# Mutating a nanobody against a Rhodococcus protein

The target was a calcium/calmodulin-dependent protein kinase II association-domain-containing protein from an unclassified Rhodococcus.

Target sequence: MEDQFDTWLDTVAQGDPQAINALYREDAVLLPTLWAGVYNSSEERLAYFTDFVTKKPTGEVDESVPQLLSPTSGSLSGLYTFTMGESGDEVPARFTFVFELEDDGDVVIVDHHSSKLPA

Starting nanobody, numbered sequentially rather than by an antibody scheme: QVQLVESGGGLVQAGGSLRLSCAASGYTSSLVSMGWYRQAPGKERELVAGIRLKKGRTYYADSVKGRFTISRDNAKNTVYLQMNSLKPEDTAVYYCAARDIYGAYPSYWGQGTQVTVSS

A model of the two together, with the target as the first chain:
Amino acid sequence: MEDQFDTWLDTVAQGDPQAINALYREDAVLLPTLWAGVYNSSEERLAYFTDFVTKKPTGEVDESVPQLLSPTSGSLSGLYTFTMGESGDEVPARFTFVFELEDDGDVVIVDHHSSKLPA
Amino acid sequence: QVQLVESGGGLVQAGGSLRLSCAASGYTSSLVSMGWYRQAPGKERELVAGIRLKKGRTYYADSVKGRFTISRDNAKNTVYLQMNSLKPEDTAVYYCAARDIYGAYPSYWGQGTQVTVSS
């Protein structure tokens, strides 16, 4: 789980929305930090990540808590902060990722909720 | 409780340089970022530069990119702002600020130090 989360952070910093989207299962659910929707298709998530990377985000975890949900699934919840390279803004947020280990050994994101910290 | 003390402000001619310092004391273990904000008369307080305390990533407002550099001395809990190629528009009170892990905005502020850039 934490290795896949680190991969997600690194992939976001690389700024390739196709590469970010490839970490998600086709039908994965995303509630993204900066847009208000609930997205469950690859096209919707790609549109979000295409916009997101224009802000030149770099994420850093502040706190994380793992949960083992089954032999093949788990969640990671916590706090991360994005620094936006375009604007200089700091955007702190709460997250939960749900990961699934697929039969081929691939670990994919099946659900991702990200919301800004309350003011 | 965290206390922030700025130093290094003053009067300088356009094109000159100044270095600001911010010493943090008290319970600093919950801090995730430190940085500098500025406020000119009649204007809103604005971000100048920040640094993430865990990994040292820096971020800047567009108006100062390439001219200002933020850095940190880990041994002394001190953050620095090197200001080069100063312009009259940089004239402001400069505030050190620190954000706590659970805060959406900086929770701790210094008293401010005046920077005046004459033409």

Every structure and outcome here comes from computed predictions of the interface, not from measurements.

1. V32A, in the nanobody's CDR1, was predicted to destabilize the complex greatly compared with the starting design, which served as the template. Valine and alanine both only grazed the target's D62, so the contacts did not explain the loss. The larger valine may have helped hold the loop in shape.

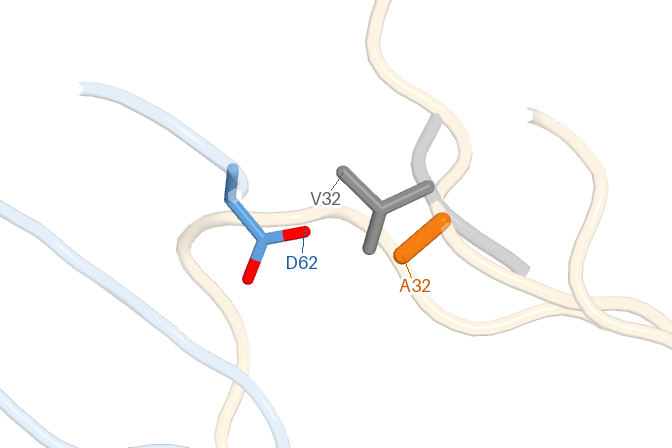
V32A beside target D62, with the old side chain in gray, the new one in orange and the target in blue. Dashes in these pictures mark polar contacts in a single prediction; only those that persist from model to model count as bonds in the text.

2. R52G, in CDR2, brought a large predicted destabilization. The arginine had rested against the target's E60 and T81 and formed salt bridges with its E60, D62 and E90. With glycine, the nanobody could not be placed reliably, probably because this acidic patch had lost a long, positively charged partner.

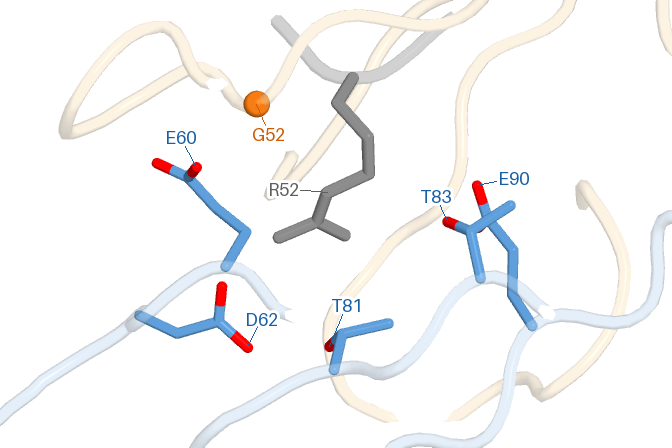
R52G among target residues E60, D62, T81, T83 and E90.

3. K54I in CDR2, with I101V and Y102T in CDR3, was predicted to destabilize the complex severely. In the template, K54 only brushed the target, but I101 lay against target D62, and Y102 hydrogen-bonded to target E63 while leaning on L79. The mutant had no dependable binding mode. Its shorter CDR3 side chains may have lacked the reach, though no mutation could be blamed individually.

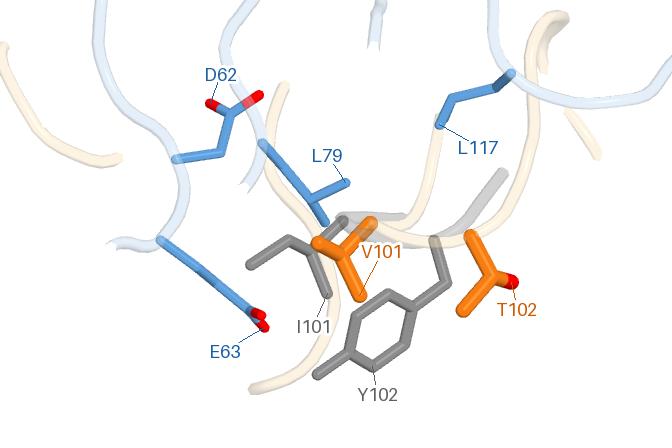
I101V and Y102T near the target's D62, E63, L79 and L117.

4. The CDR3 mutation A104F made the modelled complex far less stable. Alanine had sat just within reach of the target's P92, L117, P118 and A119. A phenyl ring might seem to suit such nonpolar neighbours, but no convincing arrangement emerged, suggesting too little room for it.

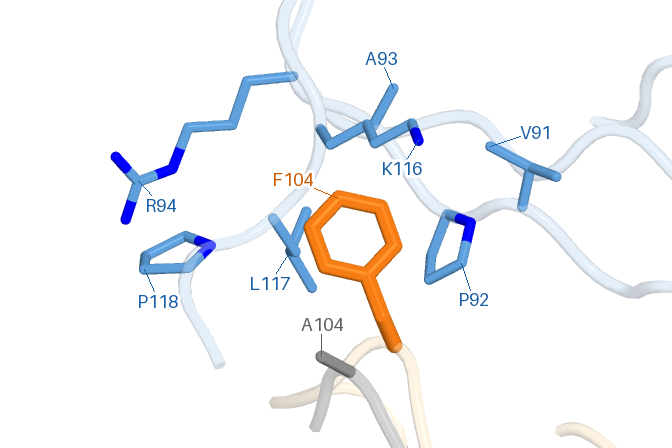
A104F laid onto the template's pose, with target residues including P92, L117 and P118.

5. Y59S, in CDR2, was predicted to stabilize the complex. Tyrosine had lain across the target's T83, G88 and E90 and hydrogen-bonded to E90. Serine kept the contact with G88 and made a hydrogen bond to that residue's backbone. A short hydroxyl side chain apparently fitted here better than a broad ring, despite touching less of the target. This mutant became the template.

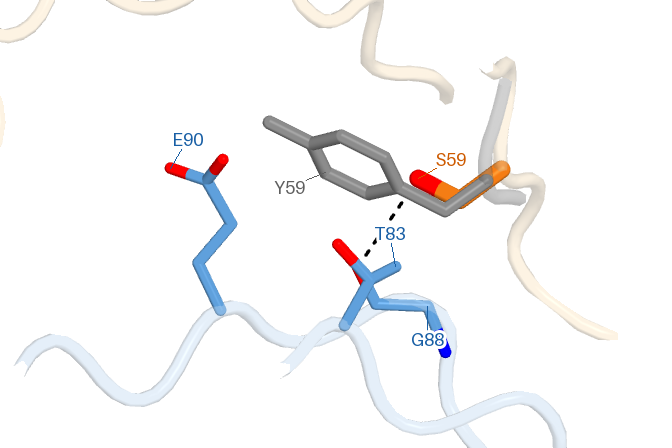
Y59S against target T83, G88 and E90.

6. Combining R52N and S59D in CDR2 with G103Y in CDR3 sharply destabilized the predicted complex and left its geometry uncertain. Asparagine could not replace the salt bridges of R52, aspartate brought negative charge toward an acidic surface, and tyrosine added bulk near the target's P92 and L117. Any of these could have contributed, although losing R52 had already proved costly alone.

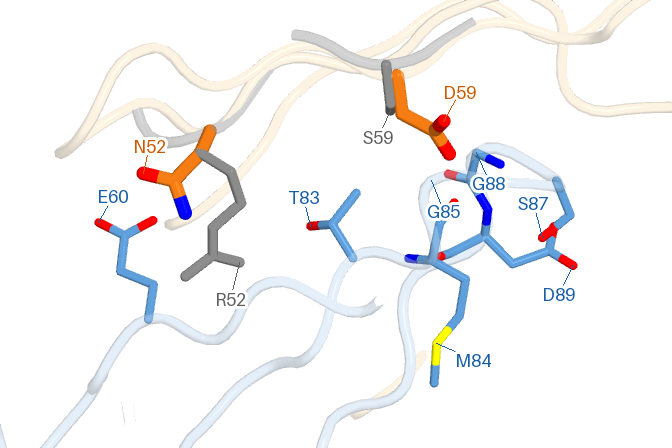
R52N and S59D overlaid on the template's pose, near target residues including E60, T83, G88 and D89.

7. R99Y, in CDR3, was predicted to destabilize the complex heavily. The arginine had made a salt bridge with target E90, a hydrogen bond with T81 and close contact with P92. The mutant found no clear position on the target. Tyrosine can also form hydrogen bonds, but it presumably lacked the charge and shape this site favored.

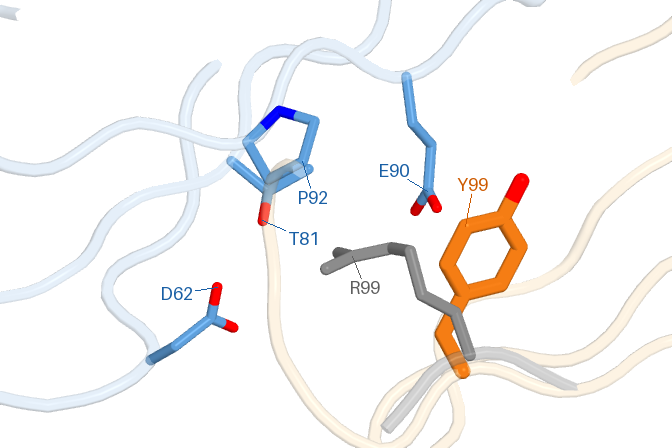
R99Y superimposed on the template's pose beside target D62, T81, E90 and P92.

8. A mutant carrying S33P in CDR1 and R99H and G103D in CDR3 gave a much less stable predicted complex, with no trustworthy orientation. Proline removed the hydroxyl of S33, a hydrogen-bond partner of target E90, and the mostly neutral histidine was a poor stand-in for R99's salt bridge to the same glutamate. Aspartate added negative charge besides. The separate effects could not be told apart.

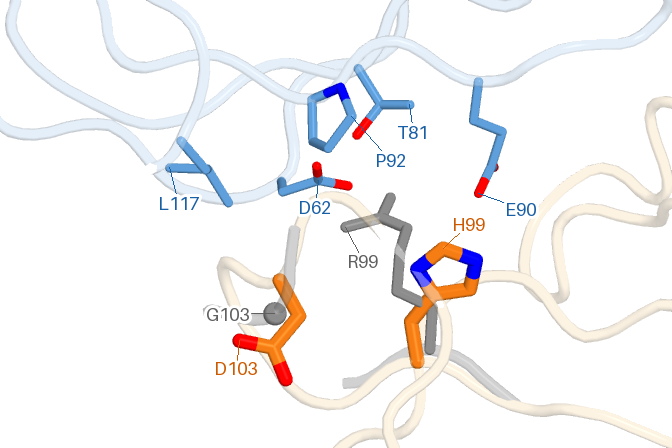
R99H and G103D placed on the template's pose, with target D62, T81, E90, P92 and L117.

9. R57S, in CDR2, left the predicted stability about the same. In the template, the arginine touched the target's T58 and hydrogen-bonded to it, whereas serine made no lasting contact. Unlike R52 and R99, this arginine had no salt bridge to lose, which may be why it was dispensable. The mutation was not carried forward.

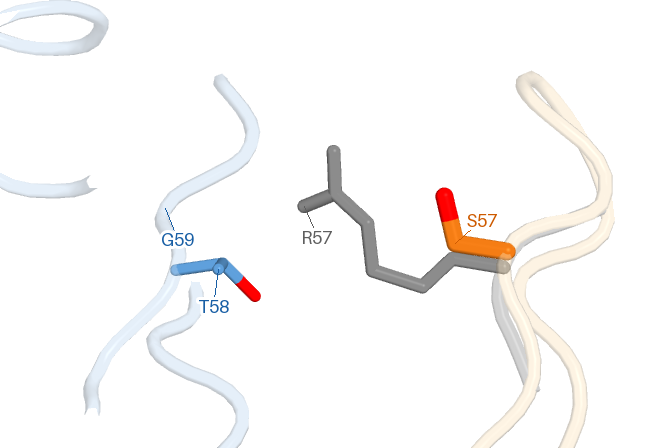
R57S next to the target's T58 and G59.

10. Together, S33F, R52S and G103V, one in each CDR, were predicted to destabilize the complex greatly. S33 and R52 had both engaged target E90, while G103 had skimmed target P92 and L117. The mutant could not be positioned with confidence. That fitted the earlier losses of R52, though the bulk of phenylalanine or valine may also have mattered.

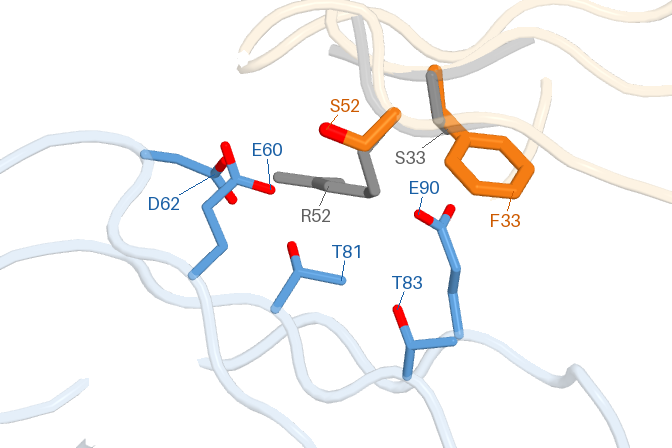
R52S and S33F laid over the template's pose, among target E60, D62, T81, T83 and E90.

11. R57G in CDR2, with G103S and Y105D in CDR3, was predicted to stabilize the complex. Glycine gave up the contacts with target T58, and S103 grazed target P92 and L117 much as G103 had. D105 only just reached target A119, against which the tyrosine had rested. These thinner contacts did not explain the gain, and no single mutation could take the credit. All three joined Y59S in the new template.

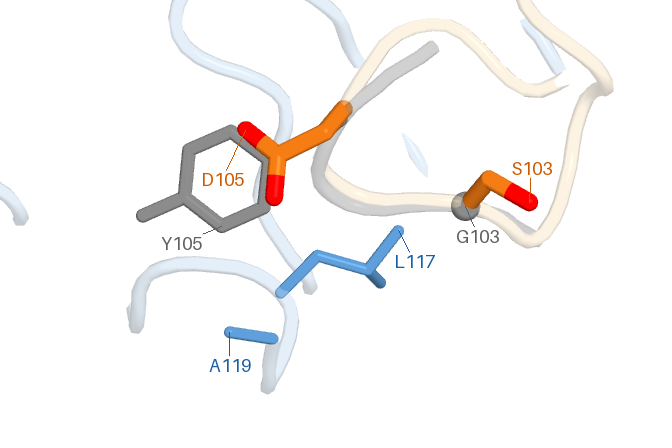
G103S and Y105D beside target L117 and A119.

12. With S33Y, K55H and I101H, spread across the three CDRs, the complex was predicted to be far less stable. S33 had hydrogen-bonded to target E90, K55 had held target E60 through packing and a backbone hydrogen bond, and I101 had lain against target D62. No reliable binding mode remained. Rings at these positions may have crowded the acidic patch, but their individual effects were unresolved.

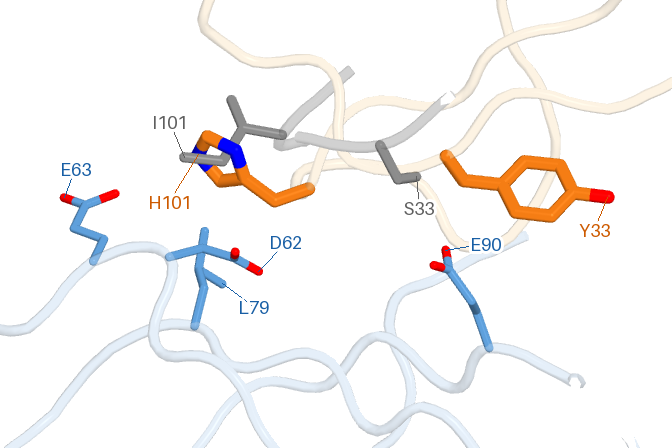
I101H and S33Y with the target's D62, E63, L79 and E90.

13. S33G in CDR1, K54N in CDR2 and Y102R in CDR3 strongly destabilized the modelled complex, leaving its arrangement in doubt. Glycine had no hydroxyl to offer target E90, and asparagine removed a positive charge near target E60. Arginine might have paired with target E63, but it replaced the ring that had covered target L79. Any benefit from its charge was evidently outweighed in this combination.

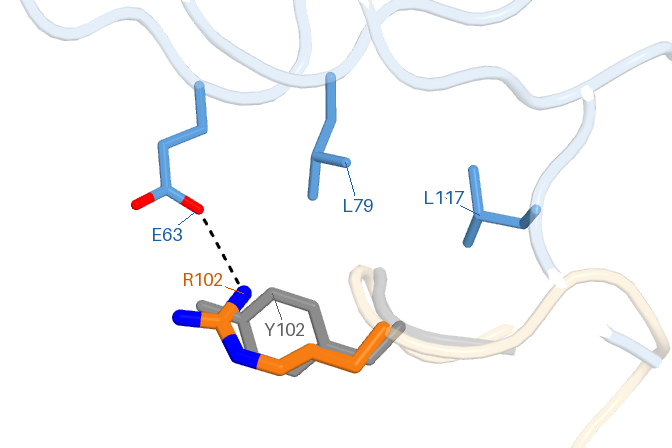
Y102R near target E63, L79 and L117.

14. The CDR2 reversion S59Y, joined by Y102R and D105E in CDR3, produced a large predicted destabilization. Y59 regained the target's T83 and E90 but lost the backbone hydrogen bond to G88, and E105 made no persistent contact. R102 did form a salt bridge with target E63, while the packing against L79 disappeared. A new charge pair was therefore not enough to offset the accompanying changes.

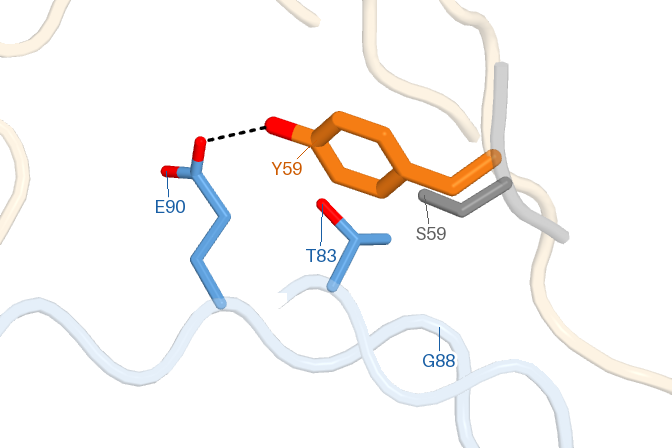
S59Y alongside the target's T83, G88 and E90.

15. A104Q, in CDR3, was predicted to destabilize the complex. In this template, alanine sat snugly against the target's L117, whereas glutamine made only glancing contacts with target P92, L117, P118 and A119. Since both a polar and an aromatic replacement had fared worse than alanine, small size was probably what suited this position.

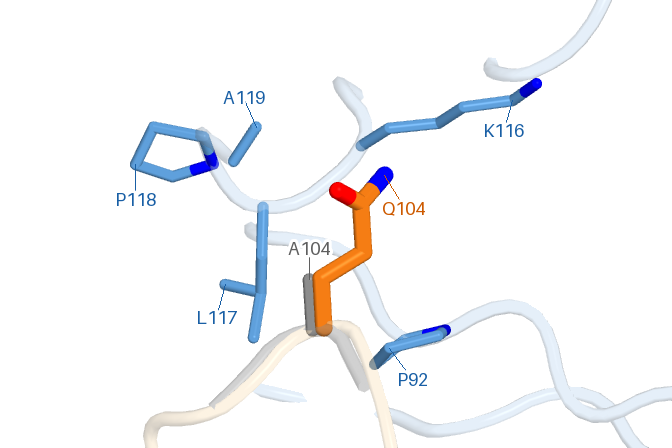
A104Q beside target P92, K116, L117, P118 and A119.

16. R52D and K54R in CDR2, plus Y102I in CDR3, were predicted to destabilize the complex severely, and no credible placement was found. Aspartate put a negative charge where R52 had bridged the target's E60, D62 and E90, making repulsion a likely contributor. Isoleucine also lacked tyrosine's hydroxyl for bonding to target E63. The effect of the conservative K54R could not be separated out.

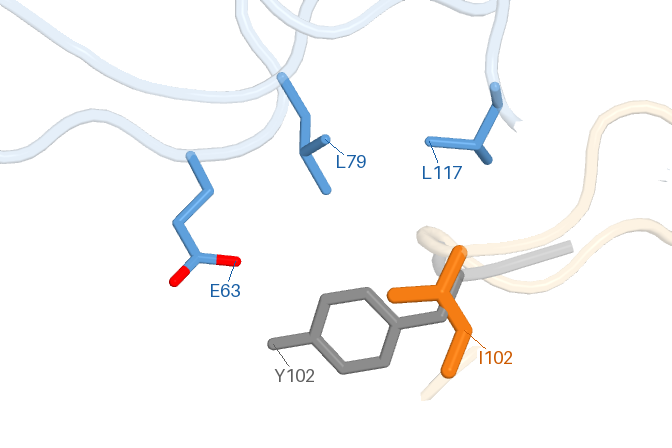
Y102I set onto the template's pose, with target E63, L79 and L117.

17. S59Y, this time alone, destabilized the predicted complex. Tyrosine again spread over the target's T83, G88 and E90, and it exchanged serine's hydrogen bond to the G88 backbone for one to E90. This mirrored mutant 5 and supported serine at this CDR2 position in a second background. The loss was milder than in mutant 14, suggesting that the CDR3 mutations there had added to the damage.

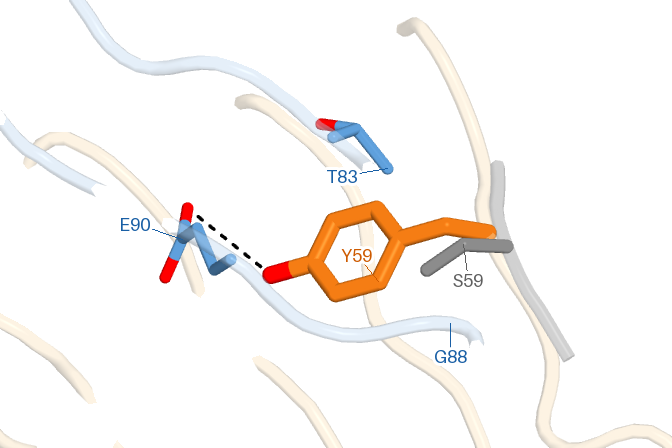
The S59Y reversion with target T83, G88 and E90.

18. R99K, in CDR3, was predicted to destabilize the complex greatly. Lysine kept the positive charge, yet the nanobody no longer had a well-defined position. Charge alone thus seemed insufficient. Arginine's longer reach and flat guanidinium group probably allowed it to pair with target E90, hydrogen-bond to T81 and lie against P92 all at once.

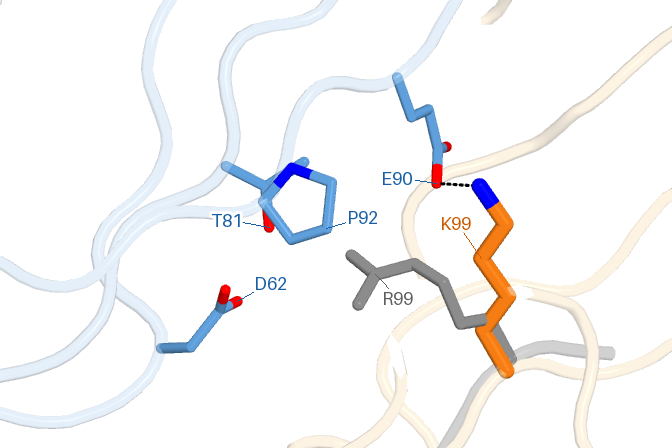
R99K among the target's D62, T81, E90 and P92.

19. D105H, in CDR3, left the complex's predicted stability essentially unchanged. Histidine settled against target A119, which aspartate had only brushed, but the closer contact brought no clear benefit. Neither that packing nor a negative charge appeared important here, and the template kept D105.

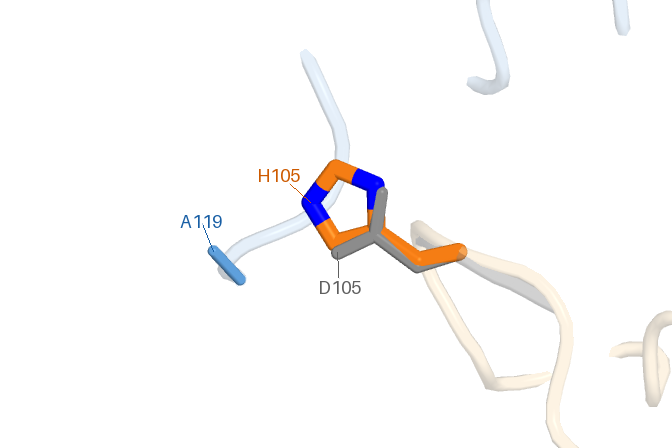
D105H next to target A119.

The best design overall was mutant 11, which carried R57G, Y59S, G103S and Y105D. It was predicted to form a more stable complex than the starting nanobody, and its interface was modelled with confidence.

Final sequence: QVQLVESGGGLVQAGGSLRLSCAASGYTSSLVSMGWYRQAPGKERELVAGIRLKKGGTSYADSVKGRFTISRDNAKNTVYLQMNSLKPEDTAVYYCAARDIYSADPSYWGQGTQVTVSS

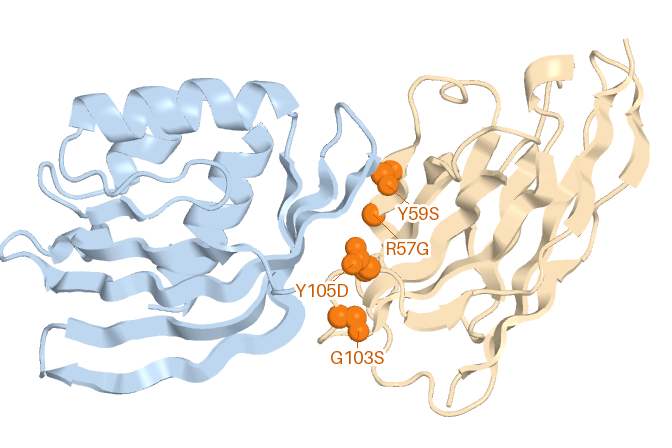
The whole final complex, with the target in pale blue, the nanobody in pale orange and the side chains that differ from the start as orange spheres.

Against this target, the predictions favored a binder that met the acidic strand residues E60, D62 and E90 with arginines at nanobody positions 52 and 99. Replacing either one alone was very costly, even with lysine at 99. Around them, the nanobody's S33 hydrogen-bonded to target E90, K55 held target E60, I101 covered target D62, and Y102 offered a hydroxyl to target E63 and a ring to target L79. Those supporting residues changed only in combinations, so their individual importance was less certain. Framework residues L47 and K65, which contacted the target's G88 and G85 respectively, were never varied.

Elsewhere, the predictions favored small side chains: serine at 59 to reach the backbone of target G88, and alanine at 104 to fit against target L117. Valine was preferred to alanine at 32 despite its slight contact, while positions 57 and 105 tolerated quite different residues. The changes to avoid were removing either central arginine, enlarging 59 or 104 and, probably, pointing negative charge at the target's acidic patch.